# Reading an antibody interface with a DUF1918 protein

A single tryptophan sits on a strand of our target, a DUF1918 domain-containing protein from Micrococcaceae. It shares the site with aliphatic and charged side chains and with loops carrying histidines and aspartates. Every structure and outcome here is computed, and none rests on a binding measurement.

Target sequence: MPVDKNTVVHSCHELTAGDEIVARSMGSLVHRGRVAERVPDHGLFWIMDELSGGRRLLDMSDLEIVRVPSAAIPANTNTEQTAD

Starting antibody Fv: VH: QVQLQQSDAELVKPGASVKISCKASGYTFSRAYMHWAKQKPEQGLEWIGYIDAYNLETKYNEKFKGKATLTADKSSSTAYMQLNSLTSEDSAVYFCKRGALSHWGQGTTLTVSS VL: DIQMTQSPASLSVSVGETVTITCRASENIGDIIAWYQQKQGKSPQLLVYAASTLADGVPSRFSGSGSGTQYSLKINSLQSEDFGSYYCQHAYGQPATFGGGTRLEIK

This is the structural model for those sequences.
């Protein structure tokens, strides 16, 4: 079953290759992409960045990472299930 | 602004223990790993380990297992490193840093002198 | 442990020159490398991460490159504030080892 709601990720160990995520900094969306691989034990992971089209290294310590439903992420949806 | 404020320099005798603090502000403390590093003038920088401020899990460089103990207090947004059984080899500047690739504290100088 | 061999250990150069510092990893680190600048008596400051990504606020005269086991930091048109020490660090595995450092001094 696809994830039906946004889930805040607190550890890289919660991420799986193929997960779709958005990254927020100070409440603003700054990156979106699909998890490619994790770097264990440092809070780092790679995404295929949807906006840039390339690989991007993200640091959990700098960003709020939210796992989102993979099939359709509505552009204008405010969901009450997010940590907002 | 992310700020990491470390405790003051310490002068201690061999065999003692010391606990260095790193108070964080400007971000959500529980979301970040807190890393620690050691710097000696002649030997450069060494990674000690980290604590995950969310679940308090720790990982250590094998070289520092038994020497260093990392803890954190979420309510005060403060990370701690305790160093045990001090010798002159432990004399160094110790840094906390938020995350693997980000901000560093100002450093805490430890001098172990007989 | 993954060793980071940094060279040169020191350089004496003039303002306006171009400097290249290299770091060789003993095994592939997948571009998970950072470069730091440290002024005497100060903490390190991040310049570049992920091999080539410039950190926010870092002047564009700094650039990083490389892949696999070979990585470089380049400083074009050196400025007086660029003198100090430079370190690479991988964050690919444990321990997250640092290079031995490069002292950049005014000629």
């Amino acid at each position: 079953m696809p994830v039906d709601k946004n889930t805040v990720v607190h550890s890289c160990h919660e991420l799986t290759a193929g997960d779709e995520i958005v990254a927020r900094s100070m409440g603003s969306l700054v990156h979106r992409g699909r998890v490619a691989e994790r770097v264990p034990d440092h809070g780092l992971f790679w995404i295929m960045d949807e906006l840039s089209g390339g690989r991007r290294l993200l640091d959990m310590s700098d960003l709020e990472i939210v796992r989102v439903p993979s099939a359709a992420i509505p552009a204008n949806t405010n969901t009450e299930q997010t940590a907002d | 602004q992310v700020q990491l404020q470390q405790s003051d320099a310490e002068l201690v005798k061999p065999g003692a223990s010391v606990k260095i603090s790193c108070k964080a502000s400007g971000y959500t403390f529980s979301r970040a790993y807190m890393h620690w590093a050691k710097q000696k003038p002649e030997q450069g920088l060494e990674w000690i380990g980290y604590i995950d401020a969310y679940n308090l899990e720790t990982k250590y460089n094998e070289k520092f297992k038994g020497k260093a103990t990392l803890t954190a207090d979420k309510s005060s947004s403060t990370a701690y490193m305790q160093l045990n059984s001090l010798t002159s080899e432990d004399s160094a500047v110790y840094f906390c840093k938020r995350g693997a690739l980000s901000h560093w504290g100002q450093g805490t100088t430890l001098t172990v002198s007989s | 442990d993954i060793q980071m061999t940094q060279s040169p250990a020191s350089l004496s150069v003039s303002v306006g020159e171009t400097v290249t510092i290299t770091c060789r990893a003993s095994e592939n680190i997948g571009d998970i490398i950072a470069w730091y600048q440290q002024k005497q008596g100060k903490s390190p400051q991040l310049l570049v991460y992920a091999a080539s990504t410039l950190a926010d606020g870092v002047p564009s005269r700094f650039s990083g490159s490389g892949s696999g086991t070979q990585y470089s930091l380049k400083i074009n048109s050196l400025q007086s504030e660029d003198f100090g020490s430079y370190y690479c660090q991988h964050a690919y595995g444990q321990p997250a080892t640092f290079g031995g450092g490069t002292r950049l001094e005014i000629k």

Numbering runs sequentially along each chain. Binder residues are marked heavy or light, and unmarked residues belong to the target. In the starting model, the light chain covers the strand residues V39, W46, R55 and L57, while the heavy chain reaches H10, D41 through L44, and S61, D62 and E64. Each variant is made from the best design so far, and its changes carry forward only if predicted binding improves.

## Heavy CDR3 and the light-chain loops

Problem: Heavy G99, in CDR3, lies at the edge of contact with D59 and S61. Would heavy G99→F make any difference to predicted binding?

Solution: Yes, it is predicted to bind more weakly. The variant has no reliable placement on the target, so contacts cannot explain the loss, though a phenyl ring may not fit where glycine does.

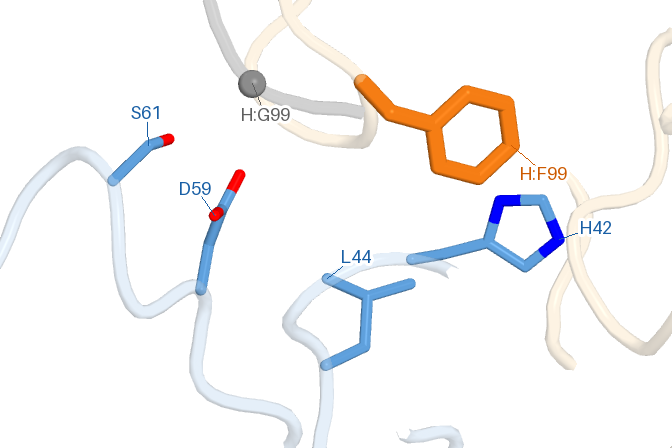
Heavy G99→F near H42, L44, D59 and S61, with the old side chain gray, the new one orange and target residues blue. In every panel, a dashed line is a polar contact in that particular model; the description keeps to bonds found in a majority of the models.

Problem: Heavy L101, in the same loop, rests against L44. What does heavy L101→N do to the modelled interaction?

Solution: Nothing notable; the predicted interaction holds, and leucine stays. Asparagine only brushes L44, L57 and D59, suggesting that close hydrophobic packing here is dispensable.

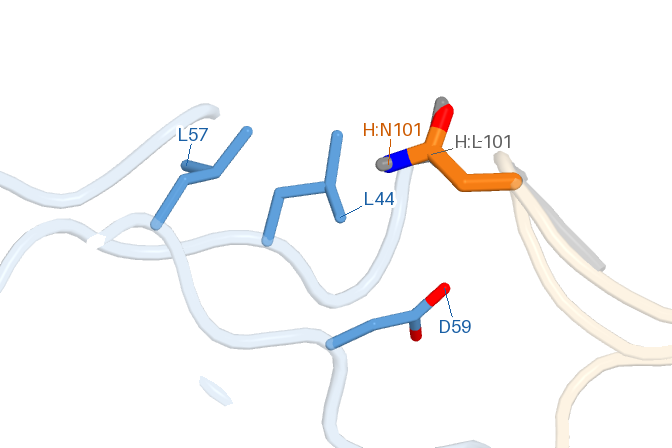
Heavy L101→N beside L44, L57 and D59.

Problem: Light I32 in CDR1 lies against V39 and W46, and the backbone of light G93 in CDR3 hydrogen-bonds to H42. Do light I32→V and light G93→T together weaken or strengthen predicted binding?

Solution: They strengthen it in the model, and both carry forward. Valine keeps the same partners and threonine keeps the backbone bond, so the contacts leave the gain unexplained. A better fit or a stiffer loop is plausible, but neither change can take sole credit.

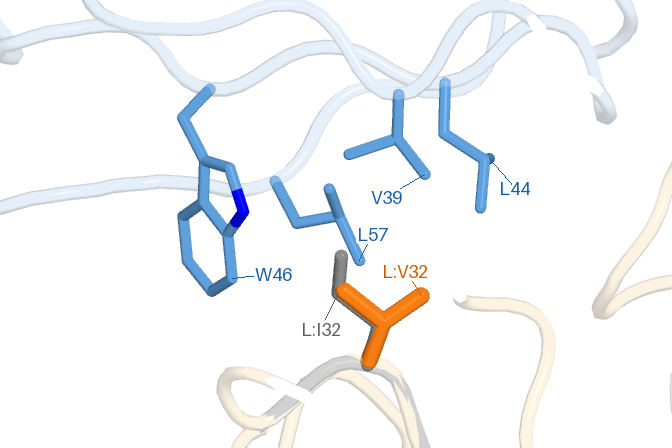
Light I32→V among V39, L44, W46 and L57.

## The CDR1 charges and their surroundings

Problem: Heavy R31, in CDR1, lies along E64 and forms a salt bridge with it. Is the heavy R31→Y variant predicted to bind worse than the best design so far?

Solution: Yes, the prediction is far worse. Tyrosine contacts H10 and E64, and heavy R98 gains a hydrogen bond to the S61 backbone. These apparently cannot replace the pairing of opposite charges.

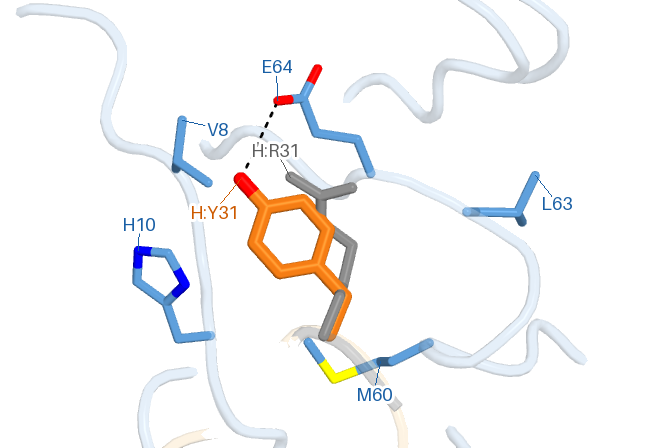
Heavy R31→Y with H10, M60, L63 and E64.

Problem: Heavy G99 grazes D59 and S61, while light Y92, in CDR3, grazes V39 and H42. Which is expected to bind more tightly, the variant with heavy G99→D and light Y92→I or the best design so far?

Solution: The best design so far, by a wide predicted margin. The variant's position on the target is uncertain. A new carboxylate near D59 could be repelled, although this pairing cannot tell us which change is responsible.

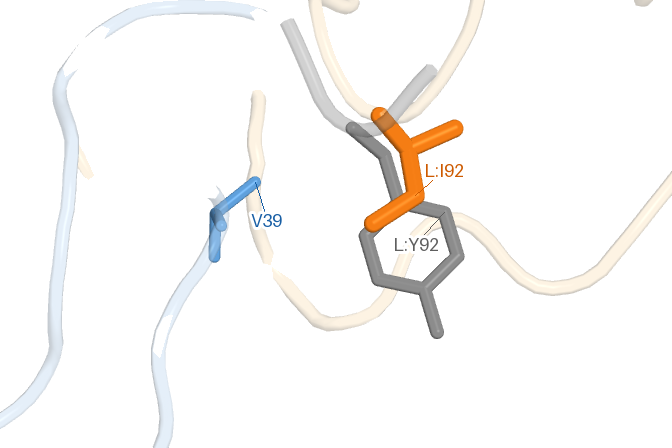
Light Y92→I near V39, with the variant laid onto the earlier design's pose.

Problem: Light D31, in CDR1, sits against W46 and makes a salt bridge with R55. Would light D31→G alter predicted binding?

Solution: Yes, it is predicted to bind far more weakly, and no dependable pose emerges. Glycine offers neither a charge for R55 nor a side chain for W46, and either loss could matter.

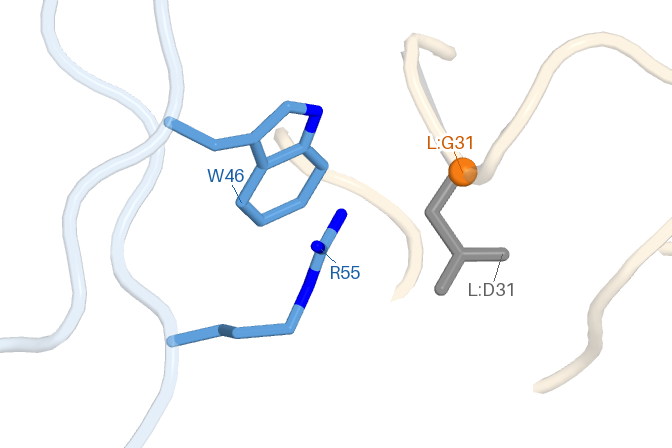
Light D31→G beside W46 and R55.

Problem: Next door, light G30 only skims W46 and R55. What does light G30→S do to the computed interaction?

Solution: Very little; predicted binding holds, and glycine remains. Serine still skims W46, so this peripheral position seems to have room for a small side chain without rewarding it.

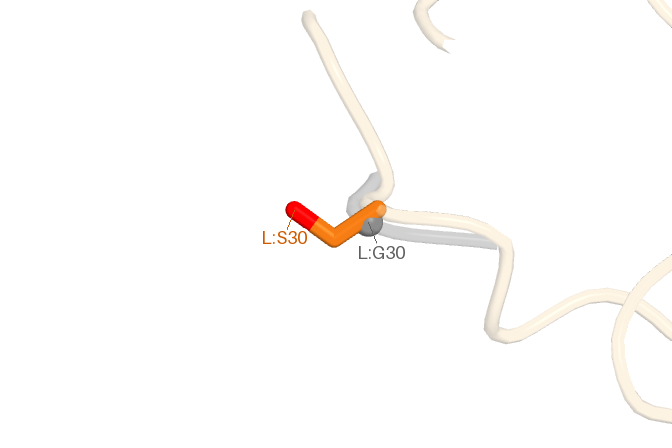
Light G30→S, with no target residue close enough to be drawn.

Problem: Recall that heavy R31 pairs with E64, and light D31 with R55 beside W46. Do heavy R31→K and light D31→H weaken or strengthen predicted binding?

Solution: They weaken it greatly in the model, leaving no trustworthy pose. Lysine keeps its position's positive charge, whereas histidine gives up a negative one. The earlier light D31→G result makes the missing acid a likely cause, but lysine's shorter reach may also contribute.

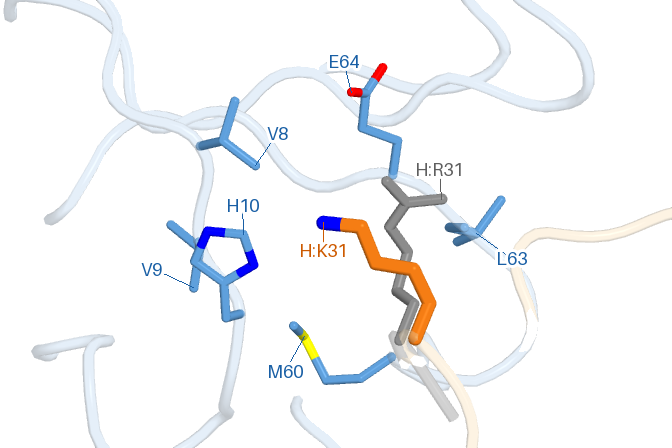
Heavy R31→K with H10, M60, L63 and E64.

## Around the target's histidines

Problem: Heavy Y33, in CDR1, covers H42 and G43, and its backbone hydrogen-bonds to S61. Is the heavy Y33→R variant expected to bind worse than the best design so far?

Solution: No, it is predicted to bind better, and the change is kept. Arginine preserves the S61 bond and adds a hydrogen bond to the D41 backbone. That bond probably helps, as may a positive charge beside an acidic loop.

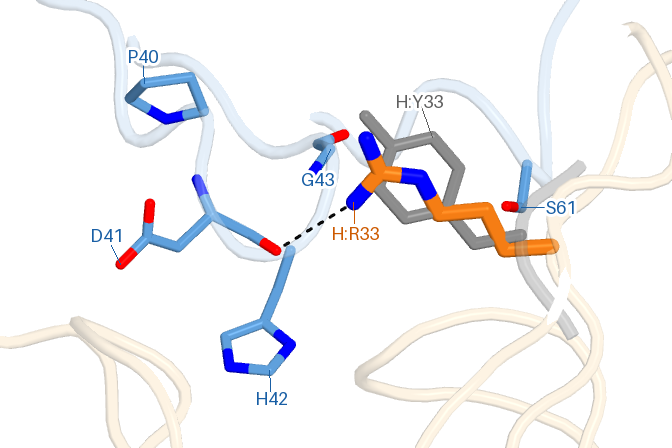
Heavy Y33→R near D41, H42, G43 and S61.

Problem: Heavy Y54, in CDR2, leans on H10. Which binds more tightly in the model, the heavy Y54→D variant or the best design so far?

Solution: The best design so far has the tighter predicted binding. Aspartate makes no lasting contact with the target, presumably because it lacks the reach and flat surface that tyrosine offers the histidine ring.

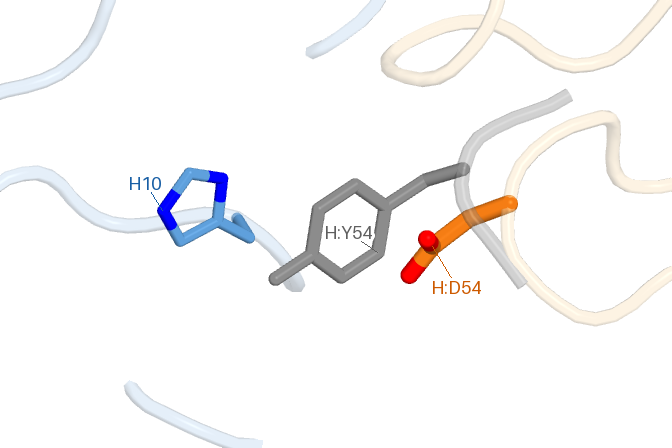
Heavy Y54→D beside H10.

Problem: Heavy R33 now bonds to the D41 backbone and, through its own backbone, to S61, while the backbone of light T93 bonds to H42. Would heavy R33→Y with light T93→S shift predicted binding?

Solution: Yes, the computed binding is weaker. Tyrosine again covers H42 and G43, and the bonds to S61 and H42 survive. Heavy Y50 gains a bond to the D41 backbone, while light A91 loses its packing against H42. The result fits a preference for arginine at heavy 33, though serine's share is unknown.

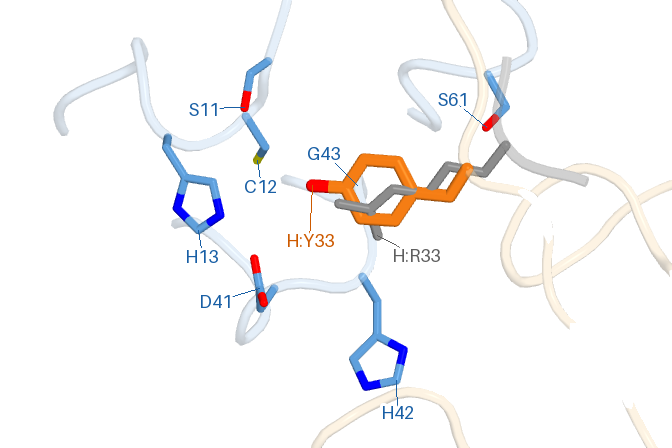
Heavy R33→Y near D41, H42, G43 and S61.

Problem: Return to heavy G99, just within reach of D59 and S61. What does heavy G99→H do to the predicted interaction?

Solution: It loosens the modelled interaction. Histidine meets H42, but heavy A32 and heavy R33 lose contacts with S61, and heavy R98 no longer packs against D62. Every replacement tried here accompanies a loss, suggesting that the loop needs glycine's small size or backbone freedom.

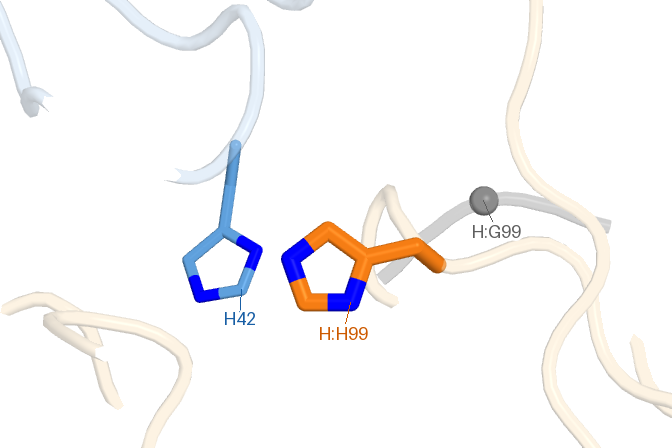
Heavy G99→H near H42, with the old binder laid onto the new pose.

Problem: Light A91, in CDR3, touches H42. Does light A91→W weaken or strengthen predicted binding?

Solution: It strengthens binding in the model and carries forward. Tryptophan also rests on H42, probably offering it a much broader surface. Elsewhere, heavy R98 gains hydrogen bonds to the backbones of S61 and D62, and heavy L101 meets L57, so the whole binder may sit more snugly.

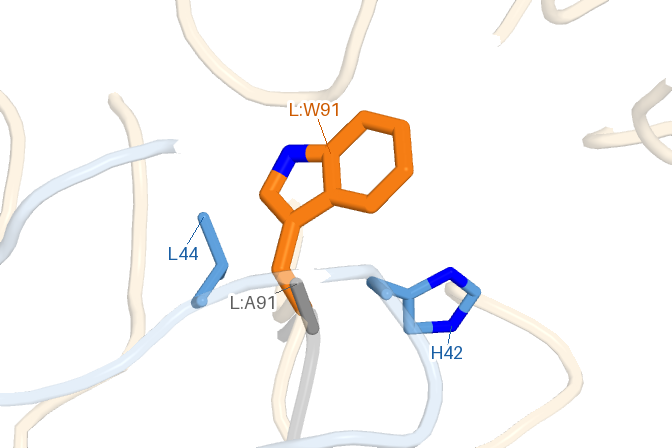
Light A91→W beside H42 and L44.

## Along the acidic loops

Problem: Heavy A32, in CDR1, nestles against S61. Is the heavy A32→D variant predicted to bind worse than the best design so far?

Solution: Yes, its predicted binding is worse. Aspartate still meets S61, but heavy S102 loses its hydrogen bond to D62, and light A96 its packing against H42. Extra bulk or negative charge near the acidic loop may nudge the binder out of place.

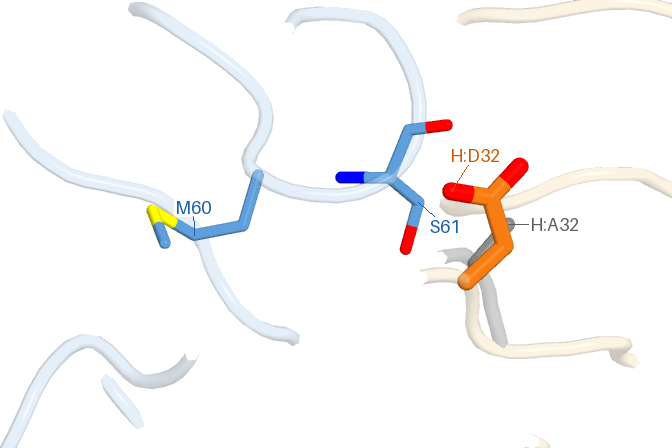
Heavy A32→D beside M60 and S61.

Problem: Light Q94, in CDR3, lies against D41 and H42, and hydrogen-bonds with D41 through both its own backbone and the target's. Which is expected to bind more tightly, the light Q94→I variant or the best design so far?

Solution: Neither; the predictions look equivalent, so glutamine stays. Isoleucine retains packing and its own backbone bond with D41, while heavy L101 slips off L57. The glutamine amide seems to add little.

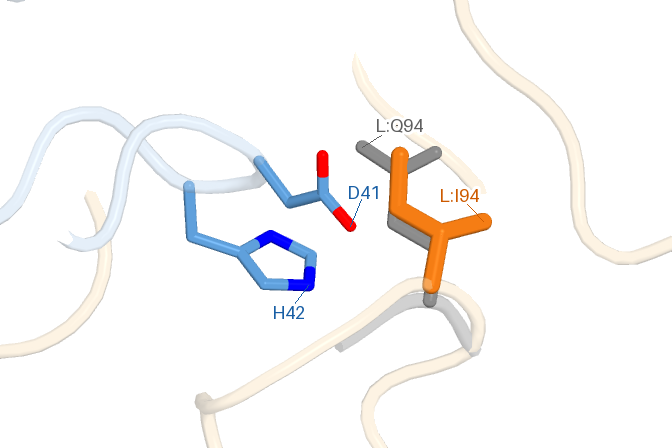
Light Q94→I near D41 and H42.

Problem: Light Y92 now brushes V39 and D41, and light Q94 engages D41 and H42 as before. Would light Y92→L with light Q94→I make any difference to predicted binding?

Solution: No, essentially none is predicted, and neither change is kept. Leucine grazes V39, D41 and H42, while isoleucine meets D41 without a hydrogen bond. Both positions appear to tolerate these aliphatic side chains.

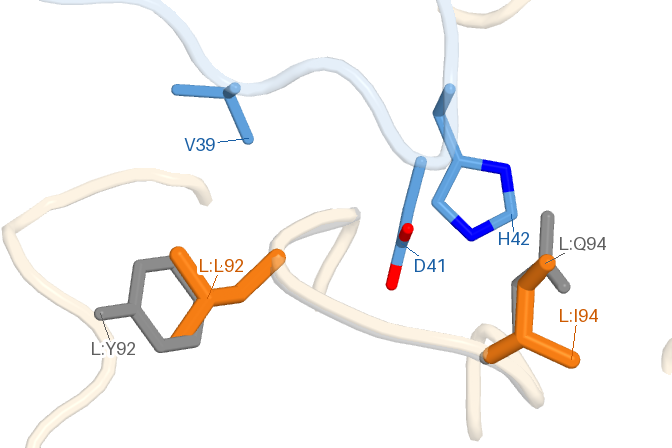
Light Q94→I and light Y92→L with V39, D41 and H42.

Problem: Heavy D52, in CDR2, has no consistent target contact, and light Y92 only skirts V39 and D41. Do heavy D52→N and light Y92→L weaken or strengthen predicted binding?

Solution: Neither; computed binding is steady, and the pair is set aside. Asparagine finds no regular partner and leucine again grazes V39, D41 and H42, so both positions probably contribute little directly.

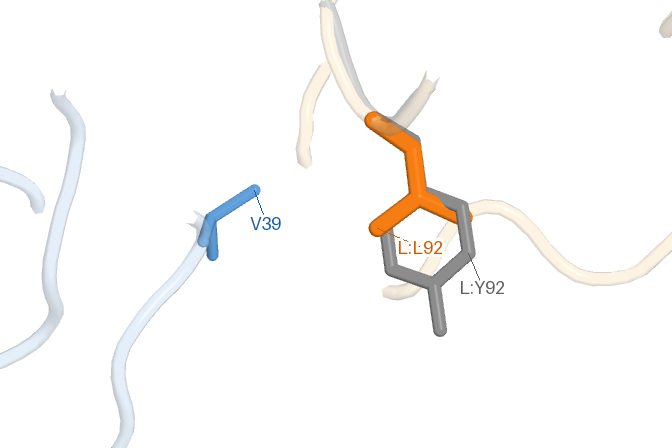
Light Y92→L near V39.

Problem: Heavy R98, in CDR3, lies against D62, forms a salt bridge with it and bonds to the S61 and D62 backbones. The light T93 backbone bonds to H42. What do heavy R98→Q and light T93→K do to the modelled interaction?

Solution: Nothing notable; predicted binding holds, and neither change is adopted. Glutamine keeps only the S61 bond, and lysine preserves the backbone bond to H42. This salt bridge may be dispensable, unless lysine compensates for its loss.

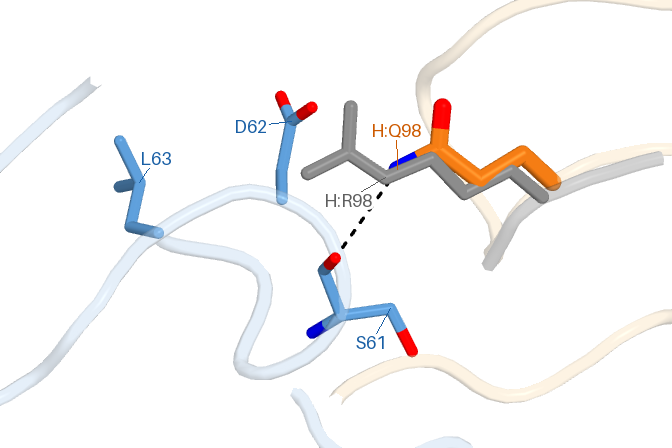
Heavy R98→Q beside S61, D62 and L63.

## The whole interface

The best design overall carries heavy Y33→R, light I32→V, light A91→W and light G93→T. It is predicted to bind far better than the start, with a confidently modelled interface.

Final sequence: VH: QVQLQQSDAELVKPGASVKISCKASGYTFSRARMHWAKQKPEQGLEWIGYIDAYNLETKYNEKFKGKATLTADKSSSTAYMQLNSLTSEDSAVYFCKRGALSHWGQGTTLTVSS VL: DIQMTQSPASLSVSVGETVTITCRASENIGDVIAWYQQKQGKSPQLLVYAASTLADGVPSRFSGSGSGTQYSLKINSLQSEDFGSYYCQHWYTQPATFGGGTRLEIK

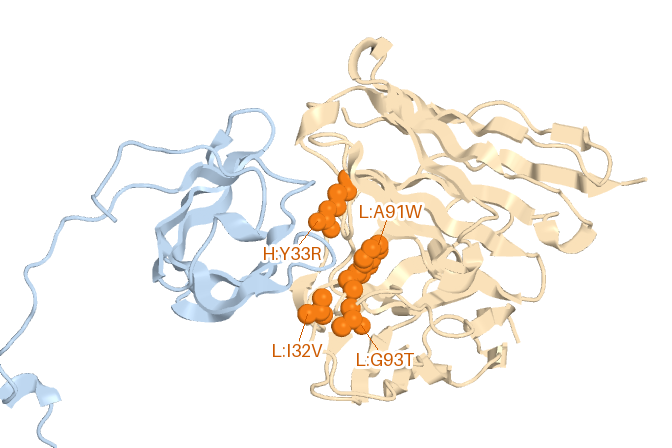
The final complex, with the target pale blue, the binder pale orange and side chains that differ from the start as orange spheres.

What does this target want from a binder? The predictions favor arginine at heavy 31 facing E64, aspartate at light 31 facing R55 and W46, and arginine at heavy 33 reaching the D41 backbone. They favor aromatic rings against the histidines: tryptophan at light 91 for H42 and tyrosine at heavy 54 for H10. Valine at light 32, against V39 and W46, is favored jointly with threonine at light 93, whose backbone bond to H42 survives every side chain tried.

Heavy 52 and 101 and light 30, 92 and 94 appear to allow some variation. The predictions argue against replacing glycine at heavy 99, putting aspartate at heavy 32 or 54, or giving up either CDR1 salt bridge.